# Shaping a minibinder against a DUF6566 domain-containing protein

The target is a DUF6566 domain-containing protein from Pseudomonadota, or possibly one domain of it: MASSLQVGKYLISPIIRTLGPDRWSAAVSIRSGRGSMTHDRVMRLQPVFGNRDDAARHATEHGLAWIDAAGAAPMPSLATP

The starting design is a minibinder of 66 residues: SYPIWEYEYANGDSLVLIELPNGDFLIRKTENGETRFYVQPLESPEYEMQRISEEEFERLLREAEQ

Here is the predicted structure of the unmutated complex.
């Protein structure tokens, strides 16, 4: 399967599912937290992809975009964690 | 019947996600040898998972499978 990617406190993991020949669906897990109490967020992508590698790449890009948007919010240092 | 997604993390943790007809994910998560069950509503803010009992998970799964 496609490799996961650690970005700061988040672990991005593409989740790829075949729908048949040349048809692939993608989702992405964005995991945070440590130890036995992690939190996961899963986002399903809408497109059906023609190959597994494209599905994985777009899933990773989608997760990165989510993290980037979350990082653009007001800095946590302005509010106590 | 319904799409099932499966993923195994490098550390051995796993996720099994079932797409319900209403767009929610029904989730079985195995973490550090322990299994927990969740639902992630389609319109959940920041895609948060809500923990549910194994009994509730199985009930919802049976309803989704007709």
């Amino acid at each position: 399967m496609a490799s996961s990617l650690q970005v700061g406190k988040y672990l991005i993991s593409p989740i790829i599912r075949t729908l048949g020949p040349d048809r692939w669906s993608a989702a992405v897990s964005i995991r945070s937290g440590r130890g036995s109490m992690t939190h996961d967020r899963v986002m399903r992508l809408q497109p059906v992809f023609g190959n597994r590698d494209d599905a994985a790449r777009h899933a990773t890009e989608h997760g990165l975009a989510w993290i980037d948007a979350a990082g653009a919010a007001p800095m946590p240092s302005l509010a106590t964690p | 019947s319904y799409p099932i997604w499966e993923y195994e993390y490098a550390n051995g943790d796993s996720l099994v996600l079932i797409e319900l007809p209403n767009g929610d994910f029904l989730i079985r998560k195995t973490e550090n040898g322990e299994t927990r069950f969740y639902v992630q509503p389609l319109e959940s803010p920041e895609y948060e998972m809500q923990r549910i009992s194994e009994e509730e998970f199985e009930r919802l799964l049976r309803e989704a499978e007709q």

The site lies mostly on the target's strands, where nonpolar L11, I15, A27 and V42 mix with charged R17, R31, D40, R41 and R44. A target loop carrying G35, S36 and T38 borders it, and a helix contributes W66. The binder meets this surface with four strands and a loop.

All structures and binding effects here are computed in silico, not measured. Each mutant makes one replacement in the binder and is compared with the working design, the best one so far.

## The binder's contact loop and third strand

Here Y47->N lowers predicted binding. In the binder's loop, the Y47 ring rests against target R41, M43 and W66, whereas the small, polar asparagine reaches only M43. Other contacts shift too, including a new salt bridge from binder E48 to target R41, but they apparently do not make up for the ring. Y47 stays.

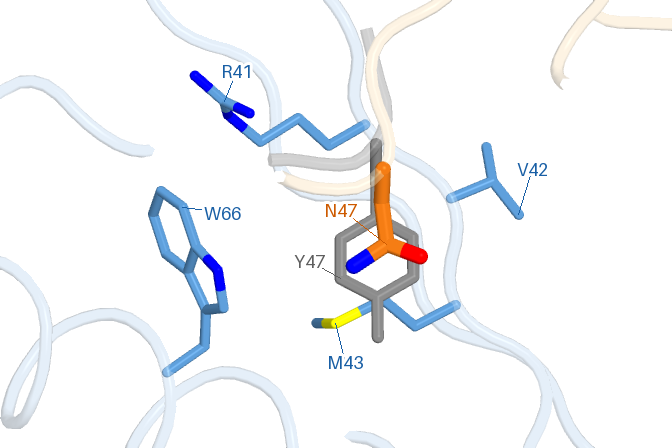
Y47->N beside target R41, V42, M43 and W66, with the old side chain in gray, the new one in orange and target residues in blue. The close-ups each come from a single predicted structure, whose polar contacts are dashed; the discussion ignores those that don't recur across predictions.

In this model, E31->V appears to leave the binder better at binding the target. On the third strand, E31 lies against target S36 and T38 and hydrogen bonds to the side chain and backbone of T38. Valine gives up those bonds and only grazes target R31, G35, S36 and T38, so the contacts do not explain the gain. Valine's general preference for strands may contribute. This mutant becomes the working design.

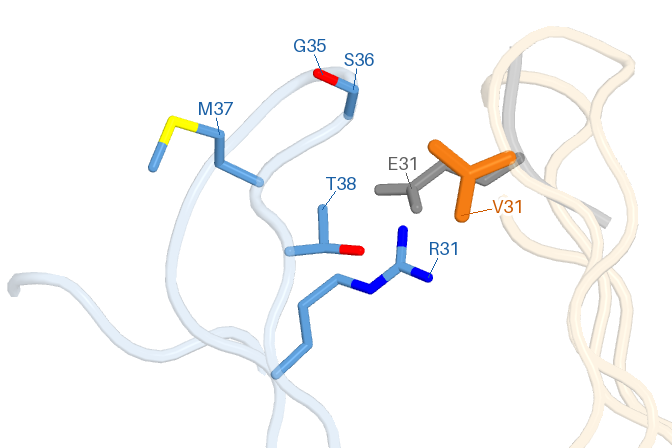
E31->V beside target R31, G35, S36, M37 and T38.

Relative to the working design, K29->P is predicted to strongly disfavor complex formation. Although K29, on the same strand, sits near the like charge of target R31, it forms a salt bridge with target D40 and hydrogen bonds to T38. Proline keeps only a faint touch on D40. It also lacks a backbone NH, which may disturb the strand. K29 is retained.

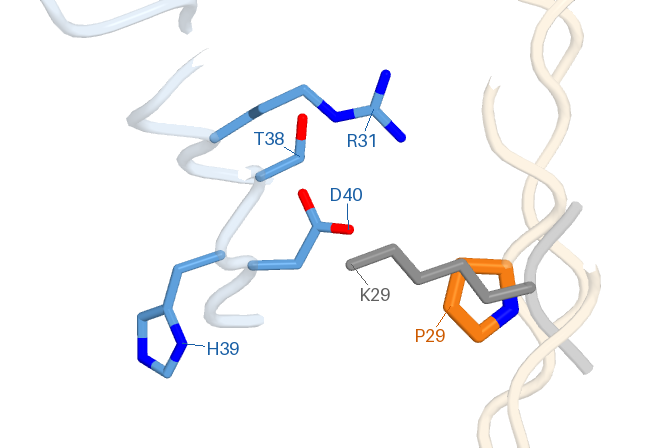
K29->P beside target R31, T38, H39 and D40.

## Opposite the target's R44

E19->N appears highly detrimental to predicted binding. E19, on the second strand, lies against target R44 and forms a salt bridge with it. The mutant cannot be placed confidently on the target, so its contacts are unknown. A neutral amide cannot supply the charge pairing, which is a plausible cause. E19 remains.

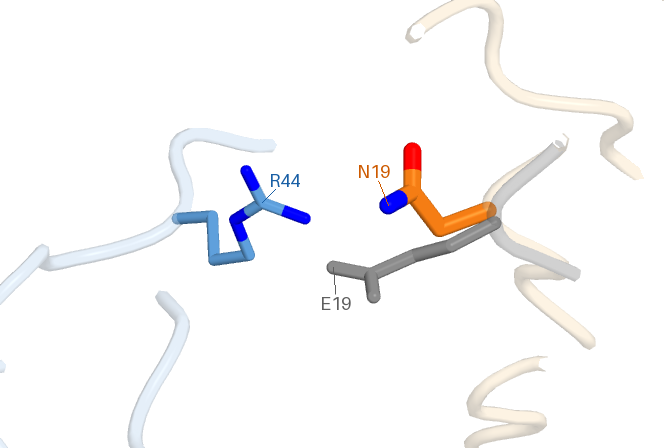
E19->N overlaid on the working design's pose, beside target R44.

E19->D is computed to be unfavorable for binding, though less so than asparagine. Aspartate preserves both the packing and the salt bridge with target R44, so no missing contact at this position accounts for the drop. Together, the two mutants suggest that negative charge matters most, and that glutamate's extra methylene presents it at a better angle or distance. The glutamate is kept.

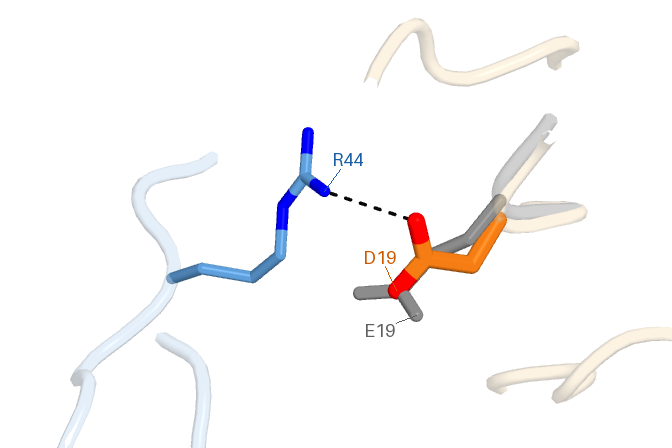
E19->D beside target R44.

## Around the target's G35 loop and across its strands

With N32->R, this binder is expected to grip the target about the same. N32 sits in a binder loop and has no consistent contact with the target. The longer arginine reaches target G35, but touching a glycine at the rim of the site seems to add little. The working design keeps N32.

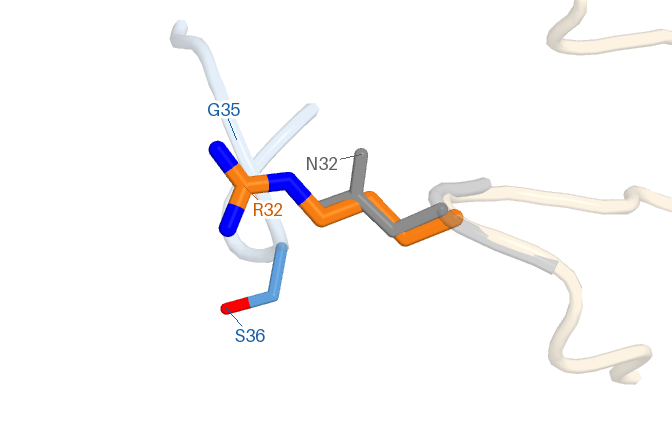
N32->R beside target G35 and S36.

Here W5->Y lowers modelled binding. On the first strand, W5 spreads over target I15, R17, S25, A26 and A27. Tyrosine touches the same residues and adds hydrogen bonds to target S25 and R44, yet fares worse. The broader indole probably covers this patch more fully, and a new hydrogen bond must repay the cost of shedding water before it helps. W5 stays.

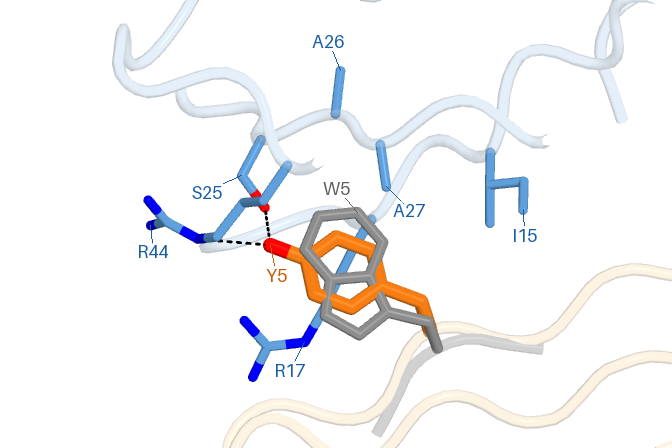
W5->Y beside target I15, R17, S25, A26, A27 and R44.

In this model, K29->I appears to leave the binder much worse at binding the target, and no reliable bound arrangement emerges. Isoleucine suits a strand but cannot reproduce lysine's bonds to target D40 and T38. Since both isoleucine and proline fare badly, the likely common cause is the loss of the long, positively charged side chain. K29 is again retained.

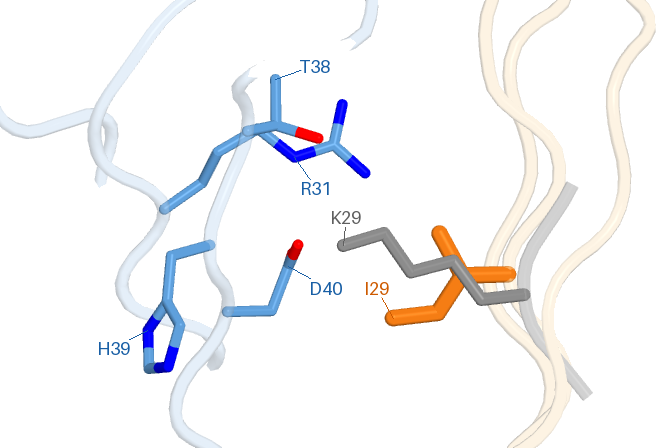
K29->I beside target R31, T38, H39 and D40.

Relative to the working design, N32->L seems to leave predicted complex formation essentially unaffected. Leucine settles against target G35 and S36, where asparagine has no lasting contact. Polar, charged and nonpolar side chains all perform alike here, suggesting that this loop position contributes little. N32 remains.

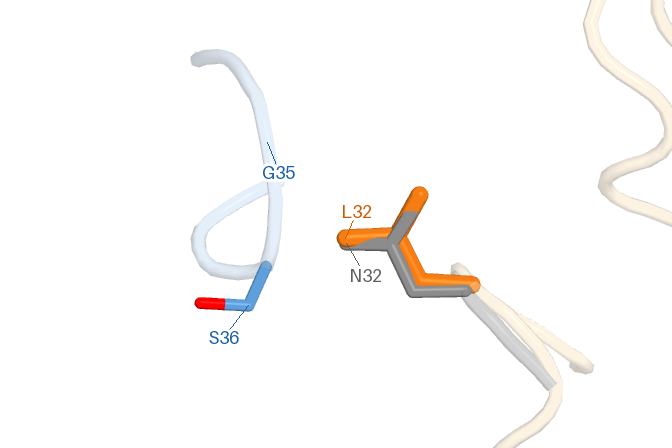
N32->L beside target G35 and S36.

## Along the target's strand from H39 to R44

Y47->M appears very detrimental to computed binding. Methionine only brushes target D40 and R41, giving up the tyrosine's packing on R41, M43 and W66. A new contact from binder E48 to target H39 does not rescue it. With asparagine also falling short, this spot seems to need a broad, flat ring, and nonpolar character alone is not enough. Y47 is kept.

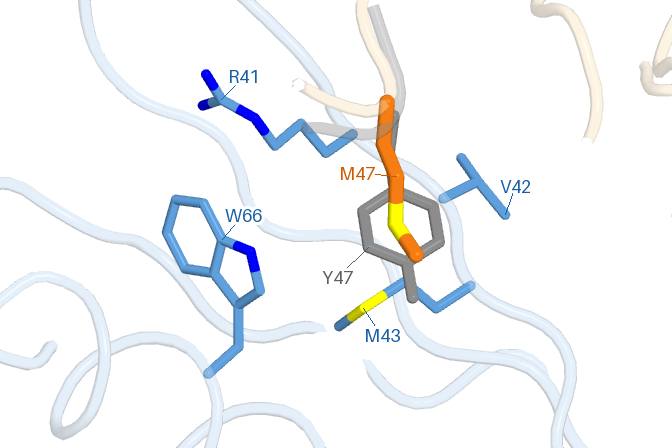
Y47->M beside target R41, V42, M43 and W66.

L17->Y is predicted to be strongly unfavorable for binding. L17, on the second strand, makes a nonpolar contact with target V42. The mutant's position on the target is too uncertain to read contacts from, but a rigid, hydroxyl-tipped ring may be too bulky for the space leucine fills. L17 stays.

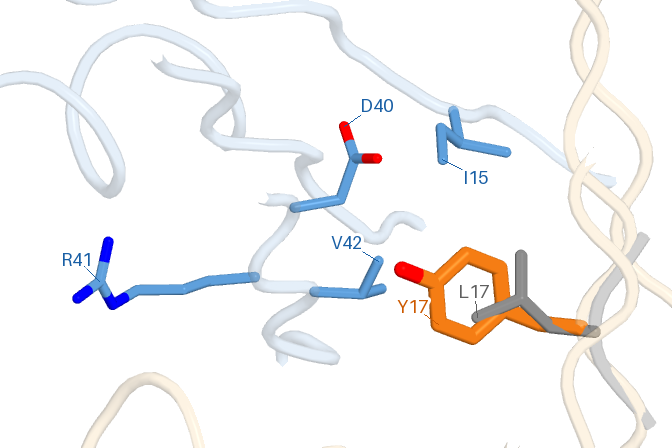
L17->Y overlaid on the working design's pose, beside target I15, D40, R41 and V42.

With E46->A, this binder is expected to grip the target better. This loop residue hydrogen bonds to target R41 through its backbone, so alanine keeps the bond while shedding a carboxylate that has no steady target partner. Binder I4 regains a backbone hydrogen bond to target R17, and binder P3 loses its packing there. The I4 bond also turns up in poorer mutants, so the contacts offer no clear reason for the gain. A46 joins V31 in the working design.

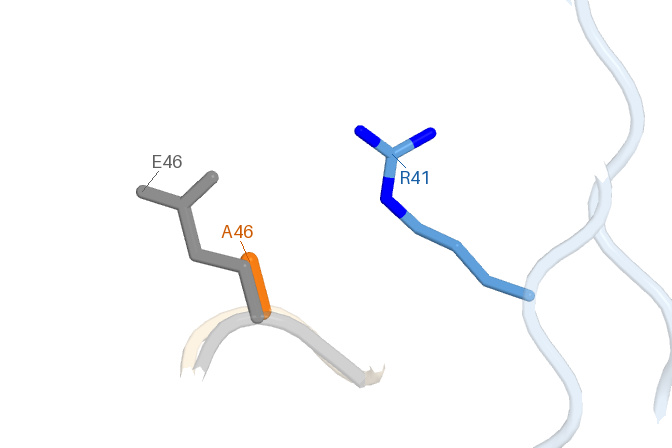
E46->A beside target R41.

## Between the target's R31 and V42

Here D13->V sharply lowers predicted binding. D13, on the second strand, forms a salt bridge with target R31, which valine scarcely reaches. Binder K29 is no longer close to the like charge of R31, and binder Y7 gains a hydrogen bond to target S4. Neither seems to compensate for leaving the arginine without its acidic partner. D13 is retained.

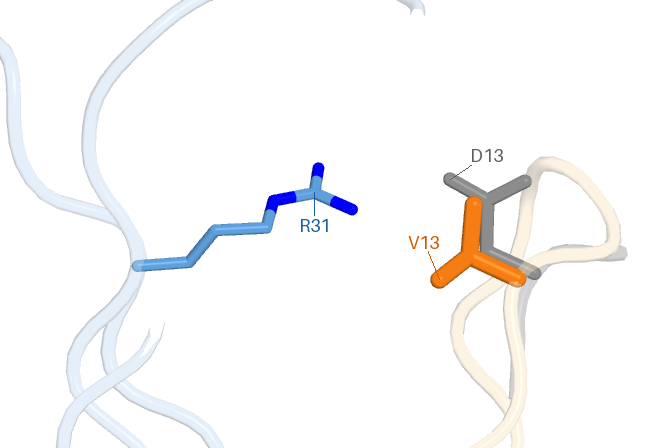
D13->V beside target R31.

In this model, F25->M appears to leave the binder far worse at binding the target. In the working design, this third-strand ring presses against target V42 and R44. With methionine, the model finds no trustworthy placement for the binder. A flexible chain may be a poor substitute for a flat surface that can cover both a valine and part of an arginine. F25 remains.

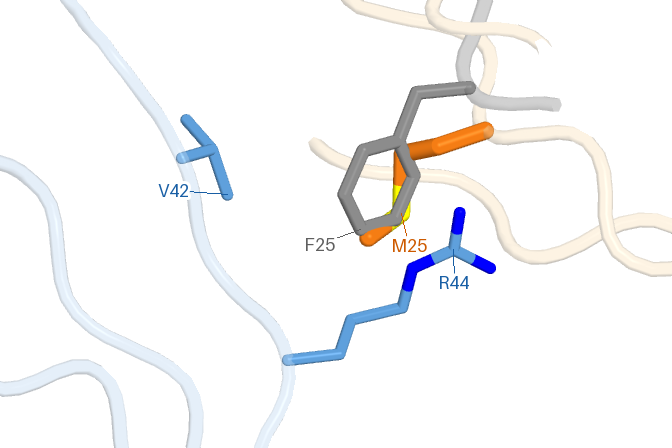
F25->M beside target V42 and R44.

Relative to the working design, Q40->S seems to heavily disfavor complex formation in the prediction. From the fourth strand, Q40 hydrogen bonds to the backbone of target V42. The mutant's binding mode is unresolved. Serine can also form hydrogen bonds, but it is probably too short to span this gap. Q40 stays.

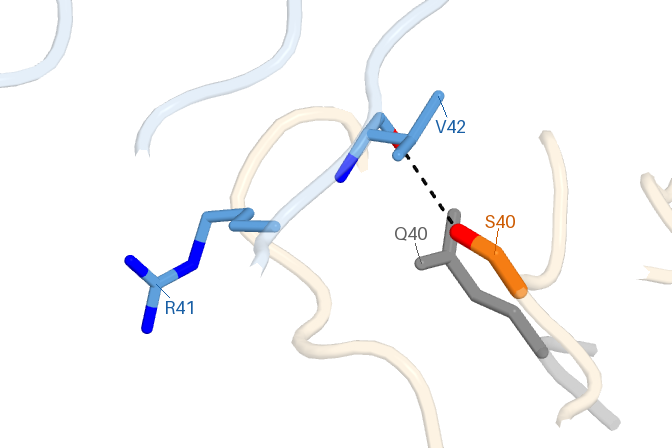
Q40->S beside target R41 and V42.

V31->I appears markedly detrimental to modelled binding. Like valine, isoleucine only skims target R31, G35 and T38, and it misses S36. Nearby, binder K29 loses its hydrogen bond to the T38 side chain and is no longer close to target R31. The added methyl group may displace this lysine. Both residues suit strands, so strand preference alone cannot explain why valine does well. V31 is kept.

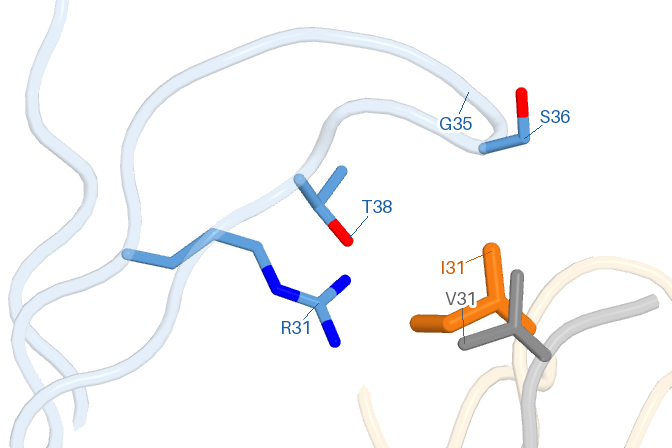
V31->I beside target R31, G35, S36 and T38.

L15->V is computed to be highly unfavorable for binding. L15, on the second strand, lies against target D40 in the starting design, although that contact comes and goes among the mutants. Valine yields no dependable model of the complex, and so modest a contact hardly explains so large a loss. The shorter side chain may leave a gap at the interface or within the binder. L15 remains.

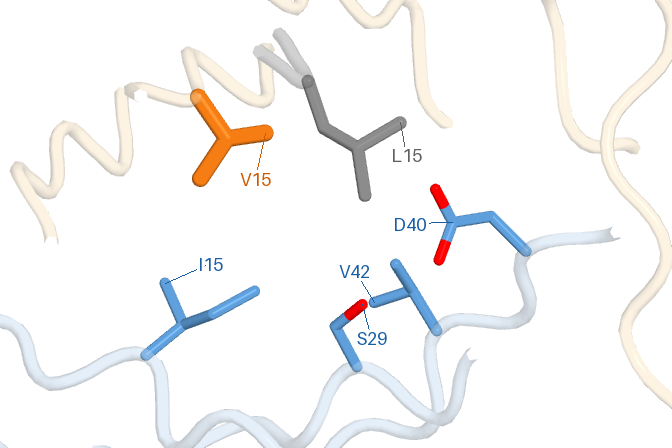
L15->V beside target I15, S29, D40 and V42.

With Y9->E, this binder is predicted to grip the target much worse. On the first strand, Y9 rests on target L11 and R31 and hydrogen bonds to target S29 and D40. Glutamate trades all of this for a salt bridge with R31, while binder D13 loses its own bridge to that arginine and binder I4 loses its bond to target R17. The new acid seems merely to take over an existing charge pair, at the cost of the ring. Y9 stays.

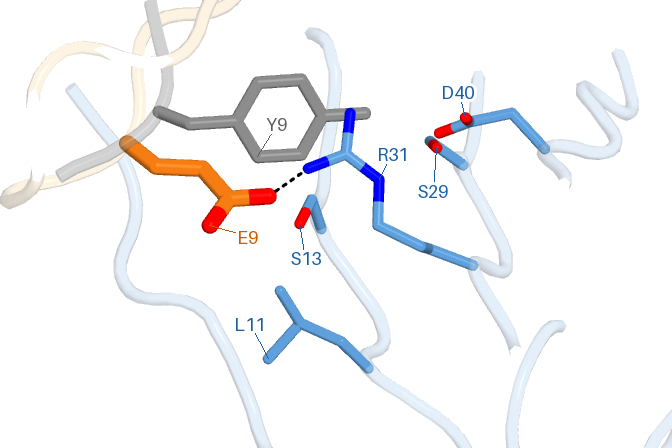
Y9->E beside target L11, S13, S29, R31 and D40.

## The interface as a whole

The best design overall carries E31->V and E46->A: SYPIWEYEYANGDSLVLIELPNGDFLIRKTVNGETRFYVQPLESPAYEMQRISEEEFERLLREAEQ

It is predicted to bind better than the starting design, and its interface is modelled with confidence. Its contacts also include a backbone hydrogen bond from binder G23 to target R44 and a salt bridge from binder E48 to target R41.

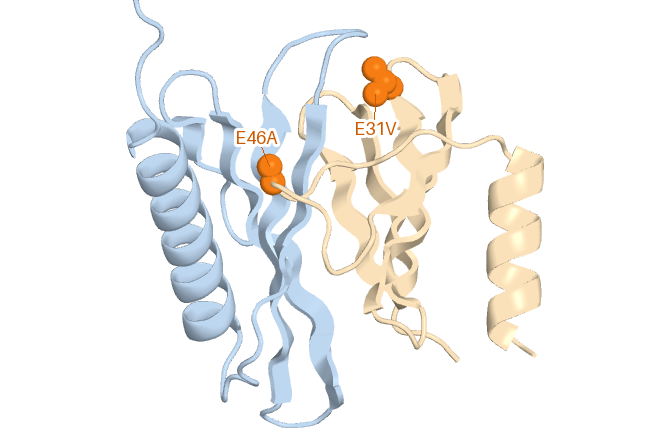
The whole final complex, with the target in pale blue, the binder in pale orange and the side chains that differ from the start as orange spheres.

The predictions favor a binder that lays aromatic rings across this target: W5 over the patch around target I15 and A27, Y9 against L11 and R31, F25 on V42 and R44, and Y47 against R41, M43 and W66. Among these rings they favor leucine at binder positions 15 and 17, the latter facing target V42.

They also favor polar partners with the proper charge and reach: binder D13 for target R31, E19 for R44, K29 for D40 and T38, and Q40 for the backbone of V42. At the margins, valine does best of the residues tried at binder position 31, alanine beats glutamate at 46, and position 32 accepts varied chemistry.

The changes to avoid, according to these predictions, are shrinking or removing the rings, neutralizing or shortening the polar partners, and substituting valine at 15, tyrosine at 17 or isoleucine at 31. An added hydrogen bond or salt bridge does not appear worth the loss of a well-placed ring.